Student: The target is the gene transfer agent protein from Alphaproteobacteria.

Target sequence: MSVSRELQTAILNALVADAGVGALVGDRIYDGMPSNGQYPCITVGPTDSFNEDLACVDARTETVQLDVWSRDQGRMGPCKDICDAVKDALHLADITLTQHALIRIRTGGIRVFRDADGITAHGVVTVEADLEEING

Starting minibinder: GAKEAAEKVREVYEEYKKYLSEESKRLVEEFLKLAVDFGDRGHLIVMYRILKELEYAYKYGSEEEFLARLKESQKEIKSAYKRLLKIVEQKKNR

Computed backbone of the complex, before any changes:
Amino acid sequence: MSVSRELQTAILNALVADAGVGALVGDRIYDGMPSNGQYPCITVGPTDSFNEDLACVDARTETVQLDVWSRDQGRMGPCKDICDAVKDALHLADITLTQHALIRIRTGGIRVFRDADGITAHGVVTVEADLEEING
Amino acid sequence: GAKEAAEKVREVYEEYKKYLSEESKRLVEEFLKLAVDFGDRGHLIVMYRILKELEYAYKYGSEEEFLARLKESQKEIKSAYKRLLKIVEQKKNR
Repeated sequence: MSVSRELQTAILNALVADAGVGALVGDRIYDGMPSNGQYPCITVGPTDSFNEDLACVDARTETVQLDVWSRDQGRMGPCKDICDAVKDALHLADITLTQHALIRIRTGGIRVFRDADGITAHGVVTVEADLEEING
Repeated sequence: GAKEAAEKVREVYEEYKKYLSEESKRLVEEFLKLAVDFGDRGHLIVMYRILKELEYAYKYGSEEEFLARLKESQKEIKSAYKRLLKIVEQKKNR
């Protein structure tokens, strides 16, 4: 399993398991927005991967964008609450991978804006993970 | 290898340790001993990044930005240490 796929699965499982996130979005945590997706929800967005060598150490940084969606007539407060819950669930979380060594997981900044439709709030939470690939 | 990475980590740590709490200093010192003995170079890279991010905030950030980064850096140090300990304890039980 690729590092990106294992990391994404671990992040989604952590969000599903978190009581604070569940209280706000229930089980509406999607890998991509379904055509009949319900609000509020969290979807997985783009991922990026970067390598860095330090003294012959092969290390990898993965970045995962999480998108948070809510509708309250354009009010952004509910979206901000969900983003805070996502941060509480993931920032420096004790998440363990099986095929890769997760060394650090942190959330970056949270951005919340109103979507073009004027009624949907959209939050972006960036998750950064530092990993070492387990040699097999 | 790991020894080389640890030397780079120590170099940055010695420059900035005066800003770290007593707990954080102890954690970095123990981290360095464990990471070298265990040979886990990935943890050394992350510790290096943590300290270099603090250095960046010192050199290019405002005092407020540096203090905010320092607070986060100390949380990250503790998290990195706990993860290394978990791996070391797993190998001791083999």

Tutor: Every structure, gain, loss and tie here is a computational estimate, not a measurement.

Student: Binder E76, in helix 4, has no assignable contacts because the starting pose is uncertain. Does E76W improve or worsen predicted binding?

Tutor: It worsens it. The pose stays uncertain, so contacts cannot explain why.

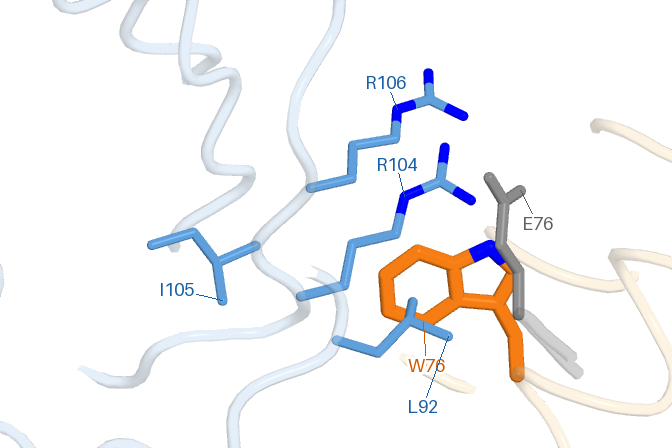
E76W with target L92, R104, I105 and R106, showing the old side chain in gray, the new in orange and target residues in blue. Each close-up shows one of several predicted models, with close polar atoms joined by dashes; the text follows the consensus of the predictions, so the two can differ.

Student: Neighboring K75 also lacks reliable contacts. Is K75R predicted to be better, worse or tied?

Tutor: Tied. It keeps the positive charge, and the docking remains unresolved.

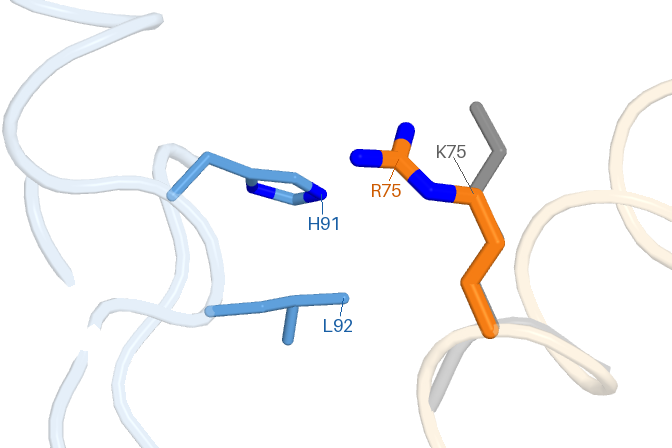
K75R with target H91 and L92.

Student: Back at E76, does the E76Q mutant retain less predicted affinity than the parent?

Tutor: Yes, it retains less. The charge may matter, though there is no dependable pose to show how.

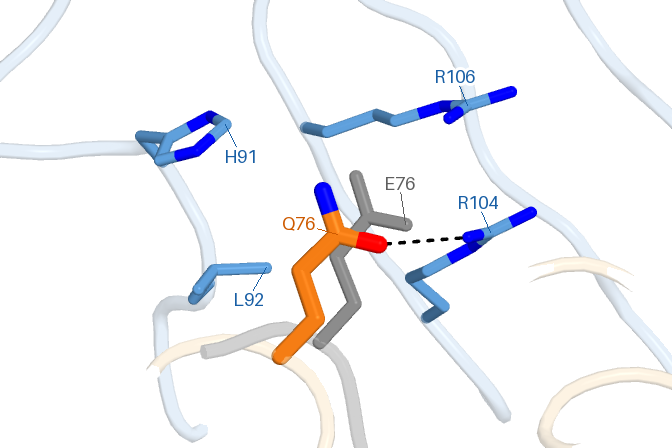
E76Q with target H91, L92, R104 and R106.

Student: E72 in helix 4 has no clear partner either. Is E72Y a predicted gain, a loss or neutral?

Tutor: A loss, with no trustworthy interface to explain it.

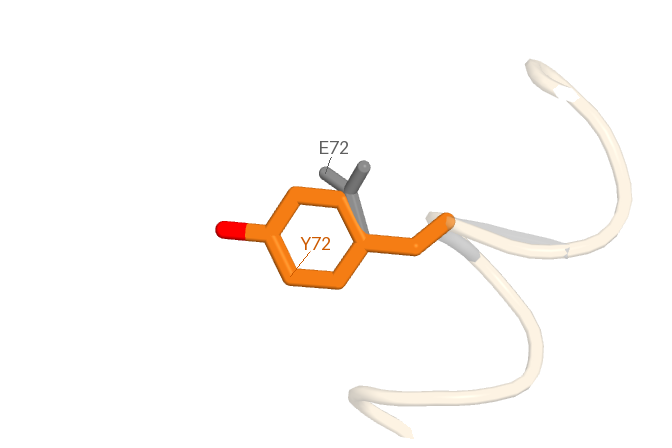
E72Y, with the old binder laid onto the new pose and no target residue close enough to draw.

Student: Is E76L expected to improve binding, or is it a liability?

Tutor: It's a liability, and the pose is still unsettled. Aromatic, polar and aliphatic replacements all lose here, which suggests the acid is useful.

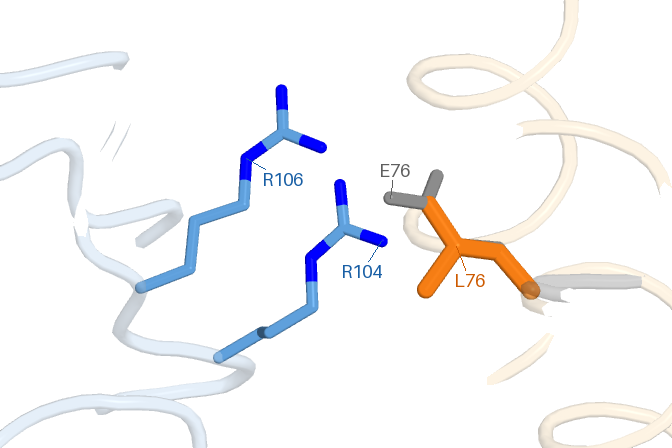
E76L with target R104 and R106, the old binder laid onto the new pose.

Student: E53 in helix 3 has no defined contacts in this parent. Does E53Y help or hurt predicted binding?

Tutor: It hurts, for reasons the uncertain docking cannot reveal. The starting design remains the parent.

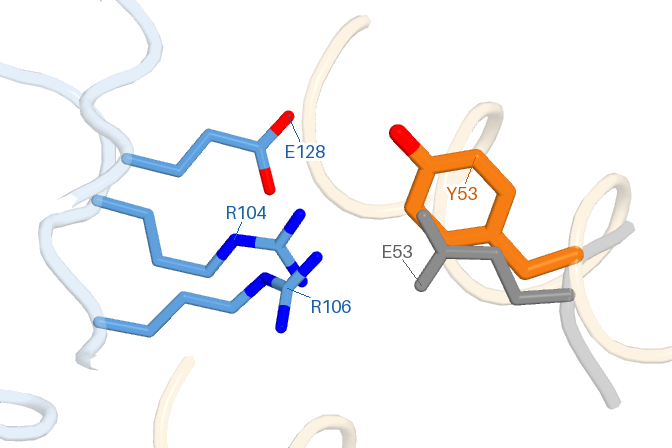
E53Y with target R104, R106 and E128.

Student: D40 sits in a binder loop, its partners likewise unknown. Does D40A rank better, worse or the same?

Tutor: Far better in the predictions, and it becomes the parent. The binder now has a credible pose, although A40 makes no lasting target contact. Target E132 is nearby, so removing the aspartate may relieve repulsion between two acids.

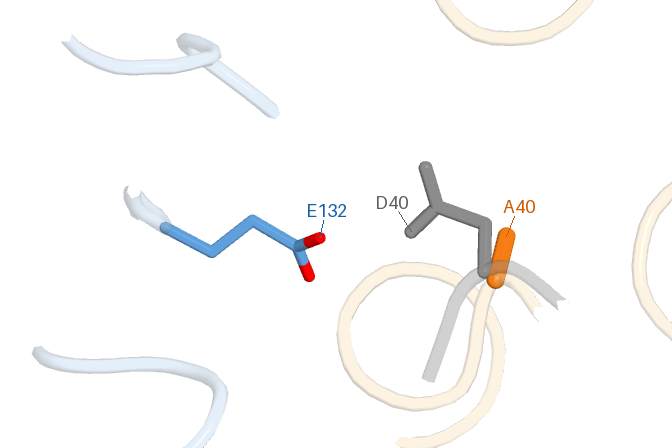
D40A with target E132.

Student: R41 in helix 3 forms a salt bridge with target D58. Does R41V have less predicted affinity than the new parent?

Tutor: Yes, less. Valine rests against target V57, while binder I50 and E76 lose their packing against target R104. A small hydrophobic contact apparently cannot replace the charge pair.

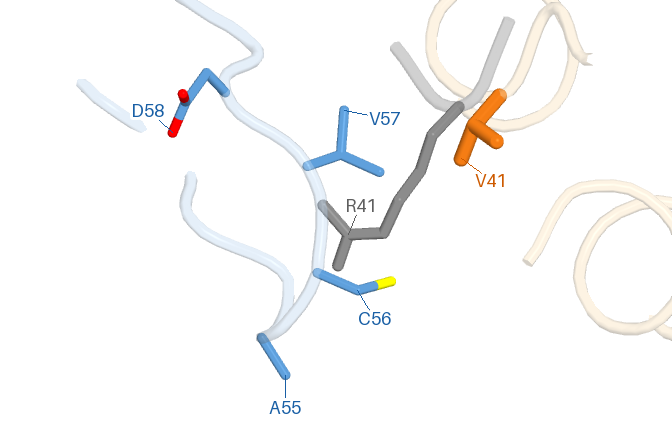
R41V with target A55, C56, V57 and D58.

Student: I87 in helix 4 only grazes target A101. Would you label I87Y a gain, a loss or neutral?

Tutor: Neutral in the model, so it is not kept. Tyrosine lies against target A101 and E132, and binder H43 gains packing and a backbone hydrogen bond with E132. Binder E76 loses its packing against target R104, perhaps cancelling the benefit.

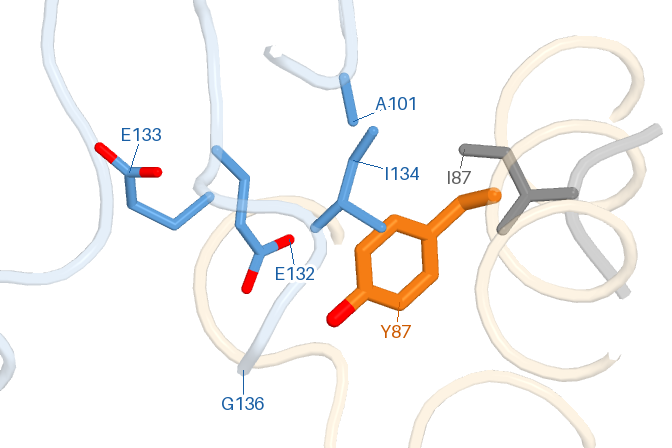
I87Y with target A101, E132, E133, I134 and G136.

Student: R69 in helix 4 sits near another positive charge, target R106. Is R69A an improvement or a liability?

Tutor: A predicted liability. Alanine has no stable target contact. Binder R83 gains a salt bridge to target D94, but binder R41 loses its bridge to target D58, and target R104 loses its bridge to binder E53 and its packing with I50. Those shifts seem to outweigh any relief from repulsion.

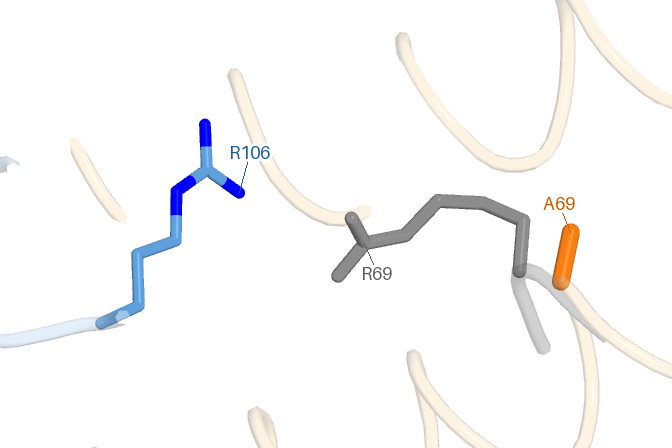
R69A with target R106.

Student: Binder E53 now forms salt bridges with target R104 and R106. Does E53Q strengthen or weaken predicted binding?

Tutor: It weakens it greatly, and the binder can no longer be placed reliably. Glutamine is similar in size but uncharged, so this parent probably depends on those bridges.

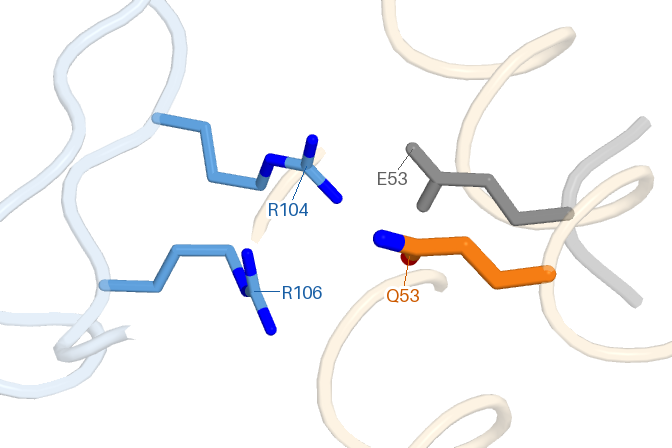
E53Q with target R104 and R106.

Student: R83 in helix 4 hydrogen-bonds to the backbone of target A93, I95 and L102, and lies against L102 and I103. How would you tag R83N: better, worse or tie?

Tutor: Better by prediction, and it is carried forward. Asparagine keeps the packing and hydrogen-bonds to the backbone of target I103. Binder H43 gains a backbone hydrogen bond to target E132, binder K86 bonds to the target I95 backbone, and binder I87 settles against target A101. The shorter side chain may let the helix fit the target strand more snugly.

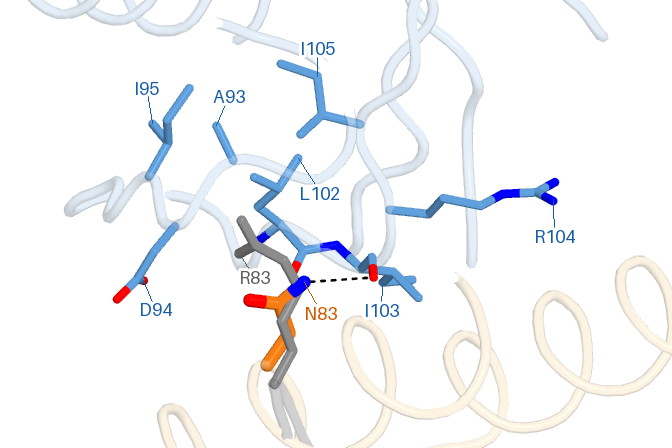
R83N with target A93, D94, I95, L102, I103, R104 and I105.

Student: A80 in helix 4 just brushes target I103. Does A80V retain less computed affinity than the parent?

Tutor: No, it holds more and becomes the parent. Valine presses against I103, probably filling hydrophobic space that alanine leaves open. The gain comes despite binder I45 and I50 losing their packing with target C56 and R104, respectively.

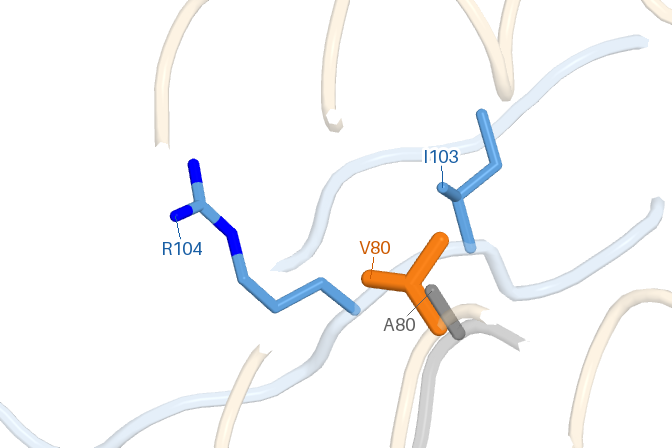
A80V with target I103 and R104.

Student: R94, at the binder's C-terminus, has no persistent target contact. Is R94Q a gain, a loss or neutral?

Tutor: Neutral in the predictions, so R94 stays. Glutamine finds no steady partner either, which may explain the tie. Binder I45 regains target C56, while binder K86 loses its bond to target I95.

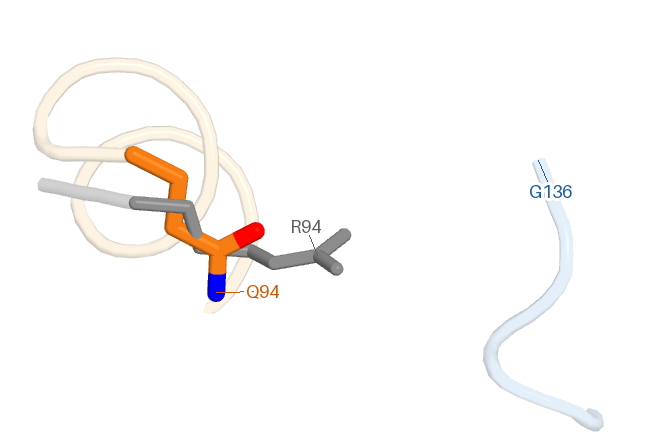
R94Q with target G136.

Student: Binder I87 now rests against target A101. Does I87F improve modelled binding, or count against it?

Tutor: It improves it and is kept. The ring covers target A101, E132 and I134, while binder Q90 gains packing with I134 and a hydrogen bond to the target L97 backbone. Broader surface coverage is the likely benefit. The tyrosine tie comes from a different parent, so we cannot simply blame its hydroxyl.

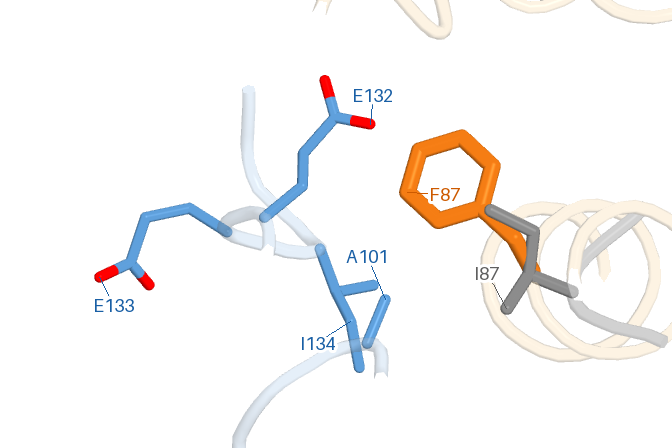
I87F with target A101, E132, E133 and I134.

Student: Binder E53 still pairs with target R104 and R106. On this parent, does E53Q improve or worsen predicted binding?

Tutor: Neither; it looks neutral, and E53 stays. Glutamine hardly reaches R106, and binder V80 gains contact with R104. With N83, V80 and F87 in place, the interface may rely less on these salt bridges. The cost of a substitution can depend on its background.

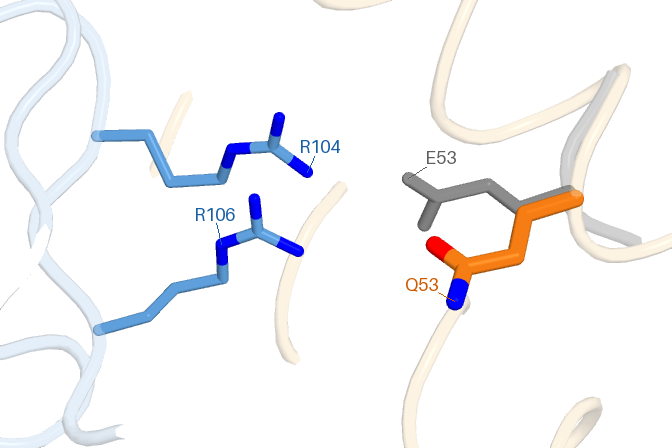
E53Q with target R104 and R106.

Student: Binder loop residue A40 lightly touches target E132. Is A40H better, worse or a tie?

Tutor: Worse, as computed. Histidine lies against E132 and binder V80 gains contact with target R104, but binder R41 and H43 lose their backbone hydrogen bonds to E132. Since alanine beats both aspartate and histidine, this position seems to suit something small and uncharged that lets the backbone approach.

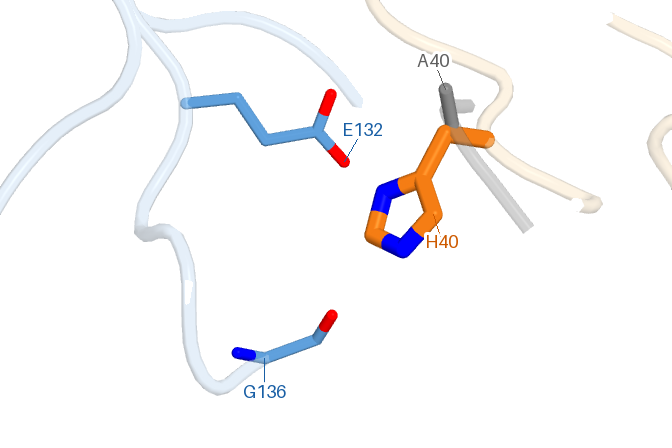
A40H with target E132 and G136.

Student: Binder E72 now hydrogen-bonds to target H91. Does E72Y leave less predicted affinity than the parent has?

Tutor: Yes, it leaves less. Tyrosine keeps a hydrogen bond to H91 and adds packing against it, but binder R49 loses its salt bridge to target D130. The ring may shift the binder unfavorably, and this substitution loses on the starting design too.

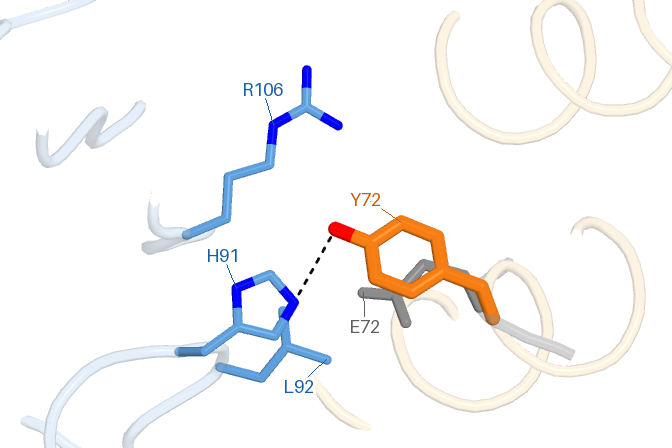
E72Y with target H91, L92 and R106.

Student: K91 in helix 4 hydrogen-bonds to the backbone of target I134. Does K91N count as a gain, a loss or neutral?

Tutor: It is predicted to be neutral, so K91 stays. Asparagine makes that bond too and adds packing against I134, suggesting that either donor serves.

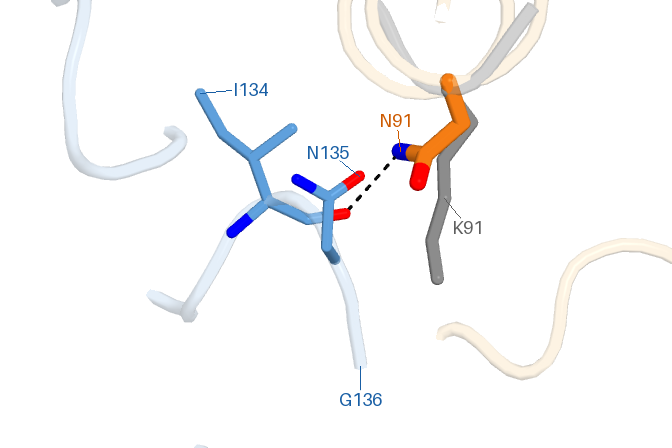
K91N with target I134, N135 and G136.

Student: Which design is best overall?

Tutor: The one carrying D40A, A80V, R83N and I87F. It has a confidently modelled interface and is predicted to bind far better than the start.

Its sequence: GAKEAAEKVREVYEEYKKYLSEESKRLVEEFLKLAVDFGARGHLIVMYRILKELEYAYKYGSEEEFLARLKESQKEIKSVYKNLLKFVEQKKNR

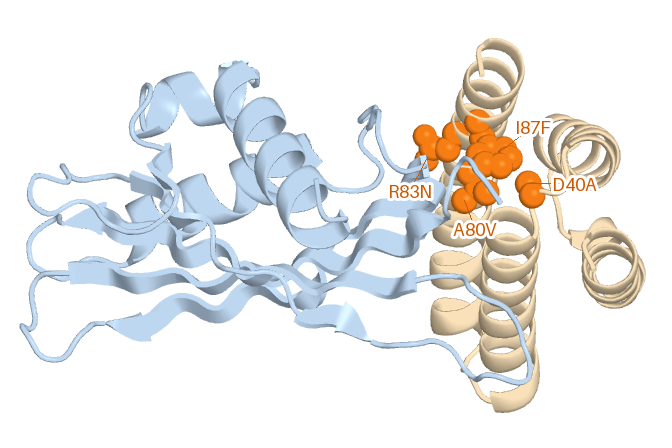
The final complex, with the target pale blue, the binder pale orange and side chains that differ from the start as orange spheres.

Student: What does this target want from a binder?

Tutor: The predictions favor a close fit along the target strand from A101 to R104. On binder helix 4, that means a compact hydrophobic valine at 80, a short amide at 83 to bond with the strand's backbone, and a phenyl ring at 87 spanning target A101, E132 and I134. They also favor a small, uncharged residue at binder position 40, which appears to let the backbone of residues 41 to 43 reach target E132.

Around that core, they favor acids at binder 53 and 76 facing target R104 and R106, although the charge at 53 matters less in the later parent, and the substitutions at 76 come from uncertain poses. Binder R49 pairs with target D130, and binder E72 bonds to target H91.

They argue against an acid or a bulky residue at binder 40, tyrosine at 72, and trading R41 for valine or R69 for alanine. An added contact or a removed repulsion can still lower predicted binding when interactions elsewhere are lost.